Student: Which surface of the antitoxin SocA-like Panacea domain-containing protein from Bradyrhizobium does this minibinder cover?

The target is: MVFVIEAKMNIQDACDYIIVRLTEDGGFLNVLKLHKLLYYCQAWSLAFGRGPLFPQNSFQAWVHGPLSRAVYDRFVQTKAMYSSVGLPDVRQGFDPMGLTEADRAFINSVLEVYAPLSGDQLEEMTHREEPWIEARAGVSASSATWVSSLKQRSIA

The starting binder is: SEDEEIKESAKKFMKSSSPEIRKFNQKAFKKMLKKFGFSRKEIKKYLKEFMALDGDDDEDLEELLNEDDDDQ

The predicted pose of the binder on its target:
């Protein structure tokens, strides 16, 4: 057994951890890329047979690829998709060391693979992967939000 | 069973029509298996199962594994 995943991980803890890890040394991260990295964390958890990393959350197939409704709602009033996120956007009192060593190691492994790619590159990759393609089947190209979720299944 | 449903979802995630994305995901999977402490035999087993999802054959698998000199 390589690592243990808690029965649930709060998606907002993973969100803040990613923001800290990618921006604490001055790195760039926007809202689009944040969503994609969270998606790949969930997708790889499923691929390793560990179940969904965020069991209370699913990702919806938007025009911009898979997005979390919970994370979208958190940022929608202050950020556009290409707006940067950084340490000022992390929840008050968040401590990255509050996550277990196993959870940090898992997220870090996903970041090592996918964080070198841009949000646009990650979006393009998800557009060519079956979960997004199938979830988008029959959805109007002009729909970018909630309406598309009426035909959605959890894609990760 | 739950394991079969989870494997089916993972297979769906990994499936792509783009050869470049498939190759990237194959290398990503190998790298993650190594970081999670799987043995070389286990990595070969899981890569074989993963690559078979996209119709890749044993020669494609051996090519990926033989490039291990950079991943030792």
């Amino acid at each position: 057994m390589v690592f243990v995943i808690e029965a649930k991980m709060n998606i907002q803890d993973a969100c803040d951890y990613i923001i800290v890890r990618l921006t604490e040394d001055g790195g760039f991260l926007n809202v689009l890329k944040l969503h994609k990295l969270l998606y790949y964390c969930q997708a790889w958890s499923l691929a390793f047979g560990r179940g969904p990393l965020f069991p209370q959350n699913s990702f919806q197939a938007w025009v911009h690829g898979p997005l979390s409704r919970a994370v979208y709602d958190r940022f929608v009033q202050t950020k556009a998709m290409y707006s940067s996120v950084g340490l000022p956007d992390v929840r008050q009192g968040f401590d990255p060391m509050g996550l277990t060593e196993a959870d940090r190691a898992f997220i870090n492994s996903v970041l090592e693979v996918y964080a070198p790619l841009s949000g646009d590159q990650l979006e393009e990759m998800t557009h060519r992967e079956e979960p997004w393609i199938e979830a988008r089947a029959g959805v109007s190209a002009s729909s970018a939000t909630w309406v598309s979720s009426l035909k959605q299944r959890s894609i990760a | 069973s739950e394991d079969e449903e989870i494997k089916e979802s993972a297979k769906k995630f990994m499936k792509s029509s783009s050869p470049e994305i498939r190759k990237f995901n194959q290398k990503a999977f190998k790298k993650m298996l190594k970081k999670f402490g799987f043995s070389r035999k286990e990595i070969k087993k899981y890569l074989k199962e993963f690559m078979a999802l996209d119709g890749d054959d044993d020669e494609d698998l051996e090519e990926l594994l033989n490039e291990d000199d950079d991943d030792q």

Tutor: A mostly helical one. The binder's first two helices cover a hydrophobic patch around the target's Trp44, Phe48, Val113 and Tyr114, bordered by charged Glu112, Arg128 and Glu130. All structures and outcomes here are model predictions, plausible but unverified by measurement.

Student: What does changing the binder's phenylalanine 36 to tyrosine do?

Tutor: It is expected to reduce affinity. Phe36, in helix 2, rests against the target's Phe3, Phe48, Phe106 and Ser109. An added hydroxyl may suit that oily neighbourhood poorly, but the variant has no reliable placement to examine.

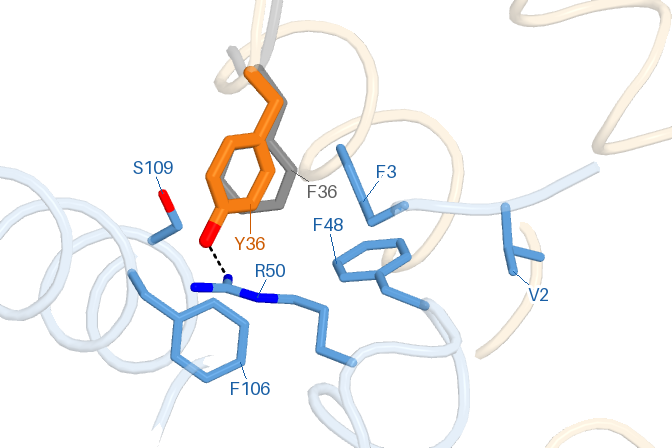
Phenylalanine 36 to tyrosine near the target's Phe3, Phe48 and Phe106, with the old side chain gray, the new orange and target residues blue. Throughout, dashed lines are the polar contacts of just the one model drawn; some don't hold up in repeat predictions, and the text doesn't count them.

Student: And phenylalanine 13 to arginine, lysine 15 to leucine, serine 18 to alanine and phenylalanine 24 to histidine together?

Tutor: The modelled interface deteriorates. The binder's Phe13 covers the target's Tyr40, Ala43 and Trp44, and its Phe24 covers Val113, Tyr114, Leu117 and Met125. Polar replacements probably fit those patches badly, though no trustworthy arrangement emerges and the loop substitutions could contribute.

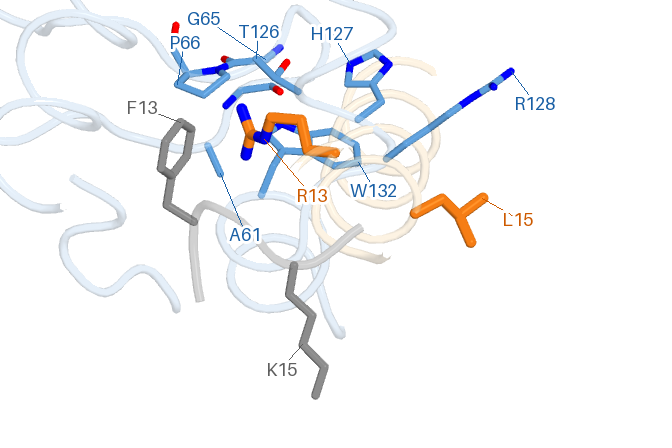
Phenylalanine 13 to arginine and lysine 15 to leucine, overlaid on the earlier pose, with the target's Trp62, His127 and Arg128.

Student: How about isoleucine 6 to tyrosine?

Tutor: Predicted affinity is essentially unchanged. Ile6, just before helix 1, grazes the target's Leu46, while tyrosine lies against Leu46, Gly51 and Pro52. The extra contact brings no evident benefit, so the starting design remains the running best.

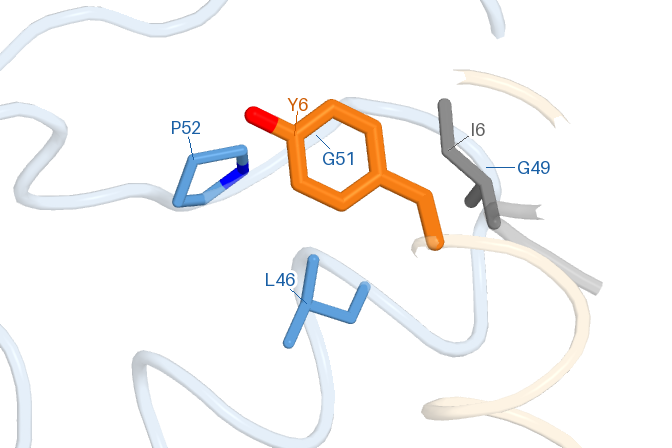
Isoleucine 6 to tyrosine beside the target's Leu46, Gly51 and Pro52.

Student: What about phenylalanine 13 to leucine?

Tutor: This is expected to be a stronger binder, and becomes the running best. In helix 1, leucine keeps the target's Ala43 but trades Tyr40 and Trp44 for Leu46 and Pro131, while the binder's Met14 gains Ala43. A smaller, branched hydrophobic side chain seems to settle better here.

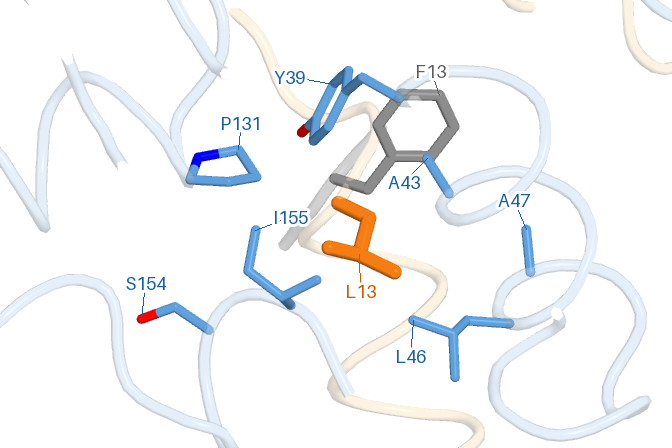
Phenylalanine 13 to leucine among the target's Ala43, Leu46 and Pro131.

Student: With leucine in place, what does asparagine 25 to histidine do?

Tutor: The modelled interface improves, and the substitution is kept. Asn25, in helix 2, hydrogen-bonds to the target's Tyr114 and Glu129. Histidine preserves those bonds and also nestles against Tyr40, Tyr114, Met125 and Glu129. Its ring probably helps by adding packing surface while still satisfying the polar partners.

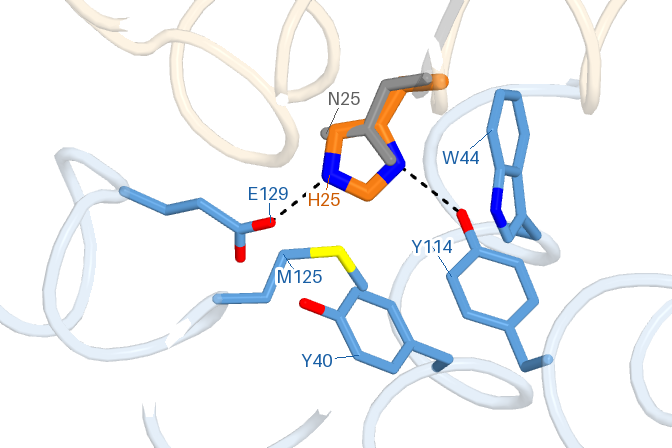
Asparagine 25 to histidine with the target's Tyr40, Tyr114, Met125 and Glu129.

Student: Suppose we combine serine 9 to glutamate, lysine 11 to leucine, serine 17 to aspartate and phenylalanine 38 to tyrosine.

Tutor: That is expected to enhance affinity greatly, and all four enter the running best. The old side chains have little or no target contact. Now Leu11 meets the target's Ala47, Asp17 forms a salt bridge with Arg128, Tyr38 leans on Phe48, and Glu9 brushes Ser142. The binder's Ile6 also reaches the target's Phe48, and its Lys7 makes a backbone hydrogen bond with Ala47. Packing and charge pairing plausibly both help, but no single substitution can take the credit.

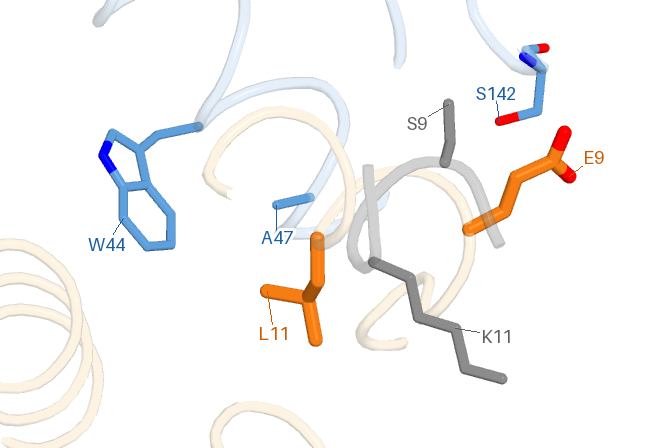
Serine 9 to glutamate and lysine 11 to leucine near the target's Trp44, Ala47 and Ser142.

Student: What happens with methionine 14 to glycine?

Tutor: A weaker binder is expected. Met14, in helix 1, lies on the target's Trp44, and glycine has no side chain to replace it. The binder shifts, bringing its Leu13 onto that tryptophan but costing Ile6 and Lys7 their hold. Glycine may also loosen the helix.

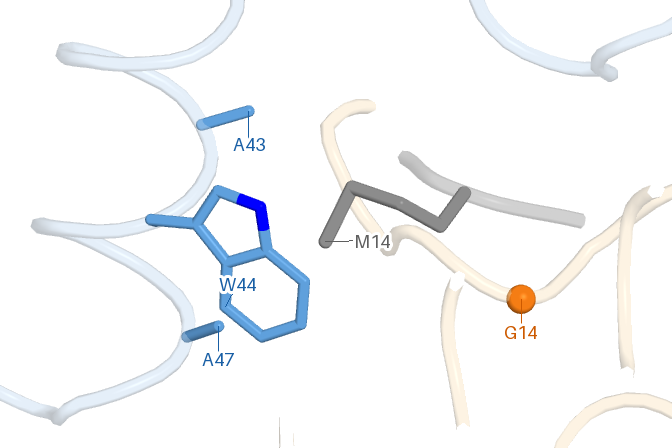
Methionine 14 to glycine beside the target's Ala43, Trp44 and Ala47.

Student: And phenylalanine 50 to methionine?

Tutor: The modelled interface is about as good as before, so the running best stands. Phe50, in helix 3, rests on the target's Trp44, which methionine only skims, and the binder's Leu11 loses the target's Ala47. Close aromatic packing from position 50 appears dispensable.

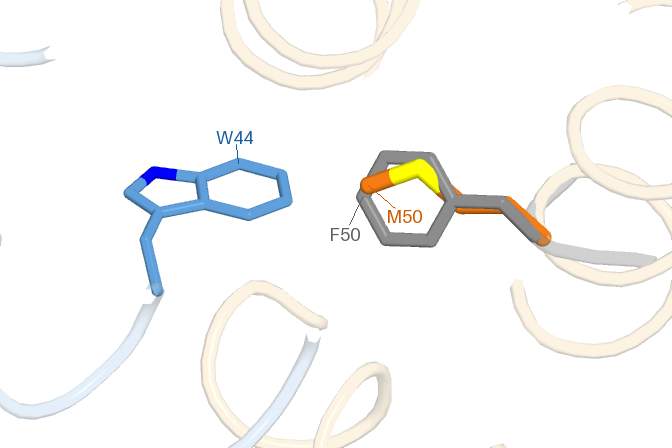
Phenylalanine 50 to methionine next to the target's Trp44.

Student: How do glutamate 5 to leucine, methionine 14 to phenylalanine, lysine 15 to arginine and phenylalanine 50 to lysine fare?

Tutor: They are expected to reduce affinity sharply. Arg15 retains lysine's bonds to the target's Glu130, and Phe14 spreads over Tyr40, Ala43 and Trp44. But Lys50 leaves the target's Trp44, Leu5 finds no partner, and the binder's Ile6 and Lys7 lose their contacts. Bulk at 14 or charge at 50 might disturb the fit.

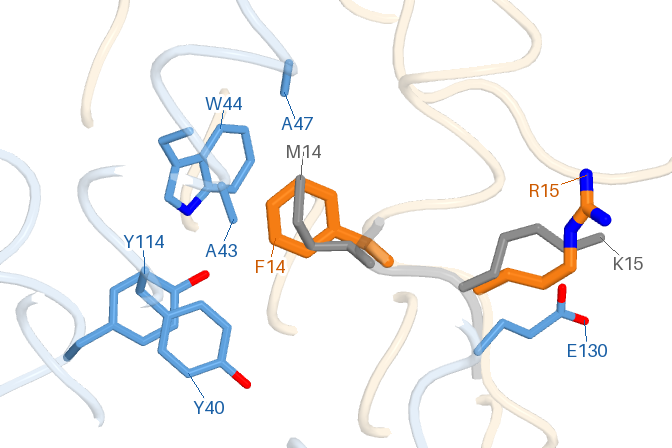
Methionine 14 to phenylalanine and lysine 15 to arginine with the target's Tyr40, Trp44 and Glu130.

Student: Consider glutamate 4 to leucine, glutamate 9 to aspartate, leucine 13 to histidine and phenylalanine 36 to tyrosine.

Tutor: The modelled interface deteriorates. His13 hydrogen-bonds to the target's Trp146 but gives up leucine's packing with Ala43 and Leu46. Tyr36 loses the target's Ser109, Leu4 moves from Arg50 to Phe48, and Asp9 has no lasting contact. The binder's Lys15 also loses its backbone bond to the target's Glu130. A new hydrogen bond apparently cannot offset these combined losses.

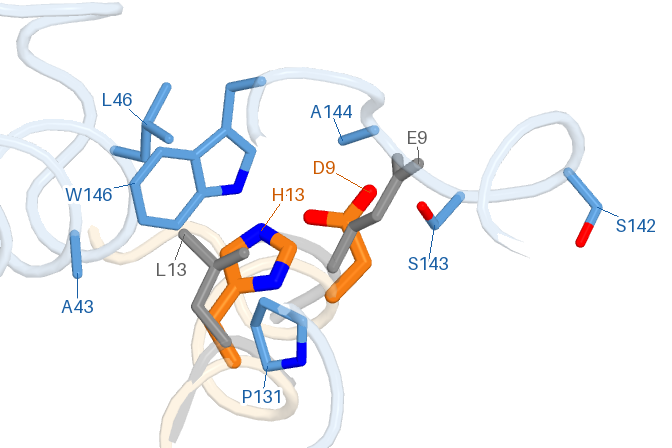
Leucine 13 to histidine and glutamate 9 to aspartate near the target's Leu46, Pro131, Ser142 and Trp146.

Student: What of leucine 11 to arginine, isoleucine 21 to leucine, phenylalanine 29 to leucine and leucine 33 to alanine?

Tutor: Expect a much weaker binder. Leu21 keeps the target's Met125 and Arg128, and Ala33 still touches Phe48. However, Leu29 retains only the target's Trp44, losing Phe48, and Arg11 abandons Ala47. The binder's Lys7 backbone bond goes too. Thinner hydrophobic coverage is a plausible cause.

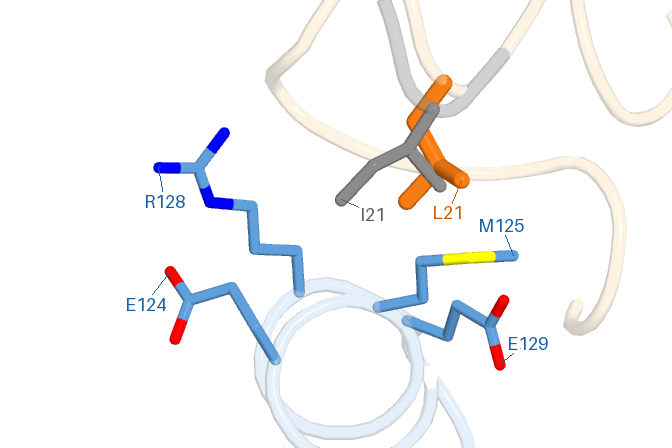
Isoleucine 21 to leucine beside the target's Met125 and Arg128.

Student: And glutamate 5 to lysine, leucine 11 to phenylalanine, phenylalanine 24 to leucine and tyrosine 38 to histidine?

Tutor: Here the modelled interface deteriorates severely. The shorter Leu24 misses the target's Leu117, Phe11 only grazes Ala47, His38 leaves Phe48, and Lys5 holds nothing steadily. The binder's Lys7 also comes away. Remaining hydrophobic may not suffice when shape changes, though these effects cannot be separated.

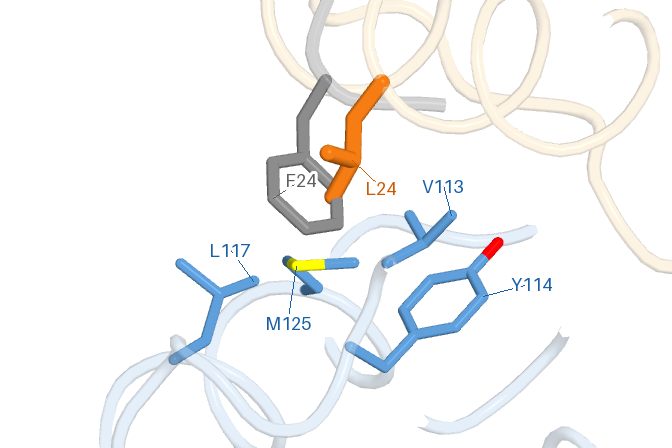
Phenylalanine 24 to leucine against the target's Val113, Tyr114, Leu117 and Met125.

Student: What does lysine 7 to leucine do alone?

Tutor: It is expected to reduce affinity. Lys7 bonds through its backbone to the target's Ala47 and lies against Gly49, whereas leucine just brushes Ala47. The binder's Ile6 and Tyr38 also lose the target's Phe48. Since leucine has the same backbone groups, the side chain presumably influences how this loop sits.

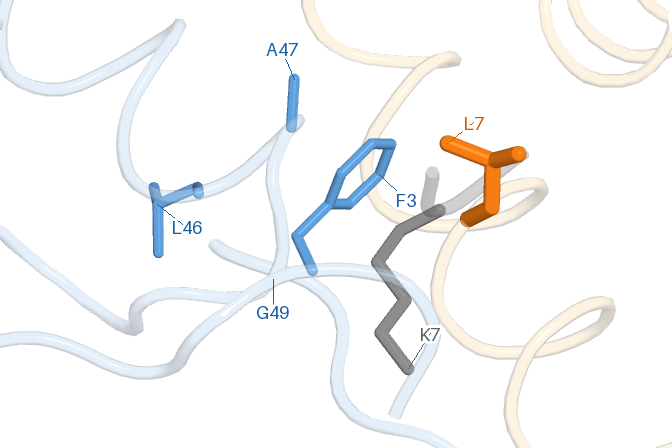
Lysine 7 to leucine near the target's Ala47 and Gly49.

Student: How about aspartate 3 to alanine, glutamate 4 to valine, glutamate 9 to histidine and serine 16 to glutamate?

Tutor: The expected result is a far weaker binder. Glu16 lacks serine's hydrogen bond to the target's Arg128 backbone, Val4 loses Arg50, and position 3 stays out of contact. His9 gains the target's Leu46 and Ala47, but the binder shifts and its Lys7 lets go. Lost anchoring and reduced negative charge near the N-terminus may both matter.

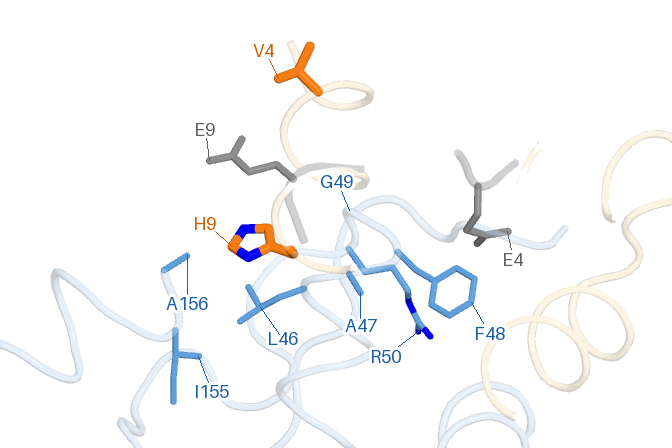
Glutamate 9 to histidine and glutamate 4 to valine near the target's Leu46, Ala47 and Arg50.

Student: And tyrosine 46 to lysine?

Tutor: The modelled interface deteriorates. Neither side chain, in helix 3, steadily touches the target, yet the binder's Lys7 and Tyr38 lose their contacts. Direct contacts don't explain this; perhaps tyrosine supports the binder's fold.

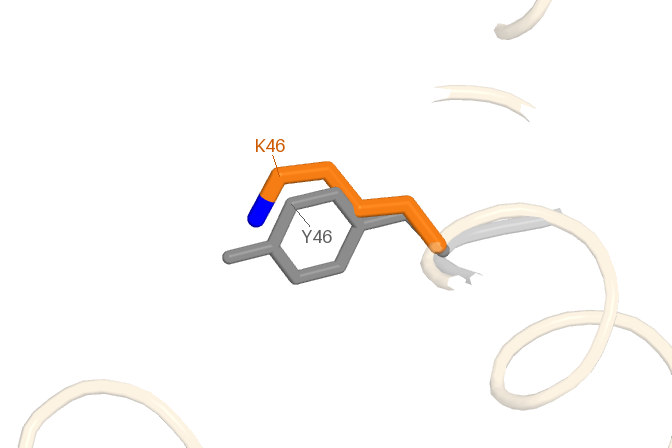
Tyrosine 46 to lysine, with no target residue close enough to draw.

Student: What about leucine 13 to methionine, aspartate 17 to isoleucine, phenylalanine 29 to leucine and lysine 35 to arginine?

Tutor: A large drop in affinity is expected. Isoleucine cannot reproduce Asp17's salt bridge with the target's Arg128. The other substitutions alter side chains that meet the target's Leu46, Phe48 and Glu112. With no dependable placement for the variant, the cause stays uncertain.

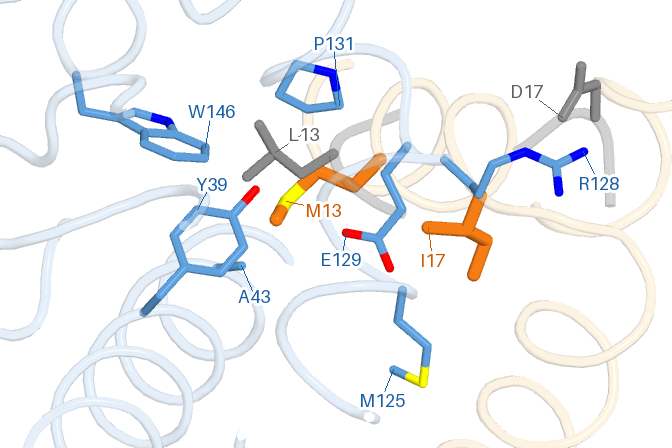
Leucine 13 to methionine and aspartate 17 to isoleucine, overlaid on the earlier pose, with the target's Ala43, Arg128 and Pro131.

Student: Which design comes out best overall?

Tutor: The one carrying Glu9, Leu11, Leu13, Asp17, His25 and Tyr38. It has a confidently modelled interface and is expected to be a much stronger binder than the start.

Its sequence is: SEDEEIKEEALKLMKSDSPEIRKFHQKAFKKMLKKFGYSRKEIKKYLKEFMALDGDDDEDLEELLNEDDDDQ

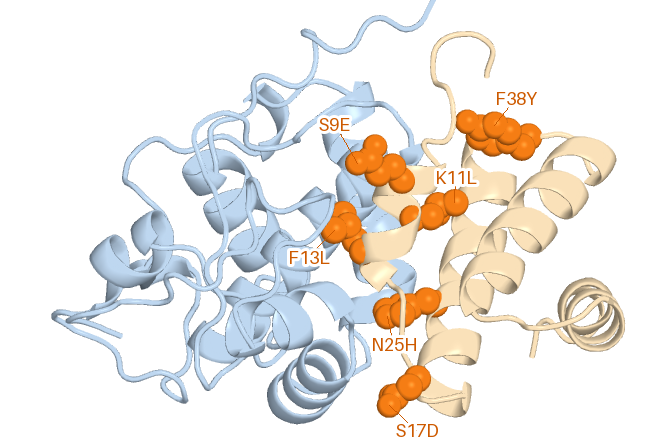
The final complex, target pale blue and binder pale orange, with side chains that differ from the start as orange spheres.

Student: So what does this target want from a binder?

Tutor: The predictions favor well-fitted hydrophobic side chains: leucine at 13 against the target's Ala43, Leu46 and Pro131, methionine at 14 on Trp44, and phenylalanine at 36 by Phe48 and Phe106. Histidine at 25 combines packing with hydrogen bonds to the target's Tyr114 and Glu129, and lysine at 7 seems to steady the loop beside Ala47.

Less certainly, because they change only in groups, the binder's Leu11, Phe24, Phe29 and Tyr38 extend the packing, Ser16 and Asp17 hold the target's Arg128, and Lys15 and Lys35 pair with its Glu130 and Glu112. The predictions discourage glycine at 14, tyrosine at 36, leucine at 7, lysine at 46 and, tentatively, polar side chains at 13 or 24.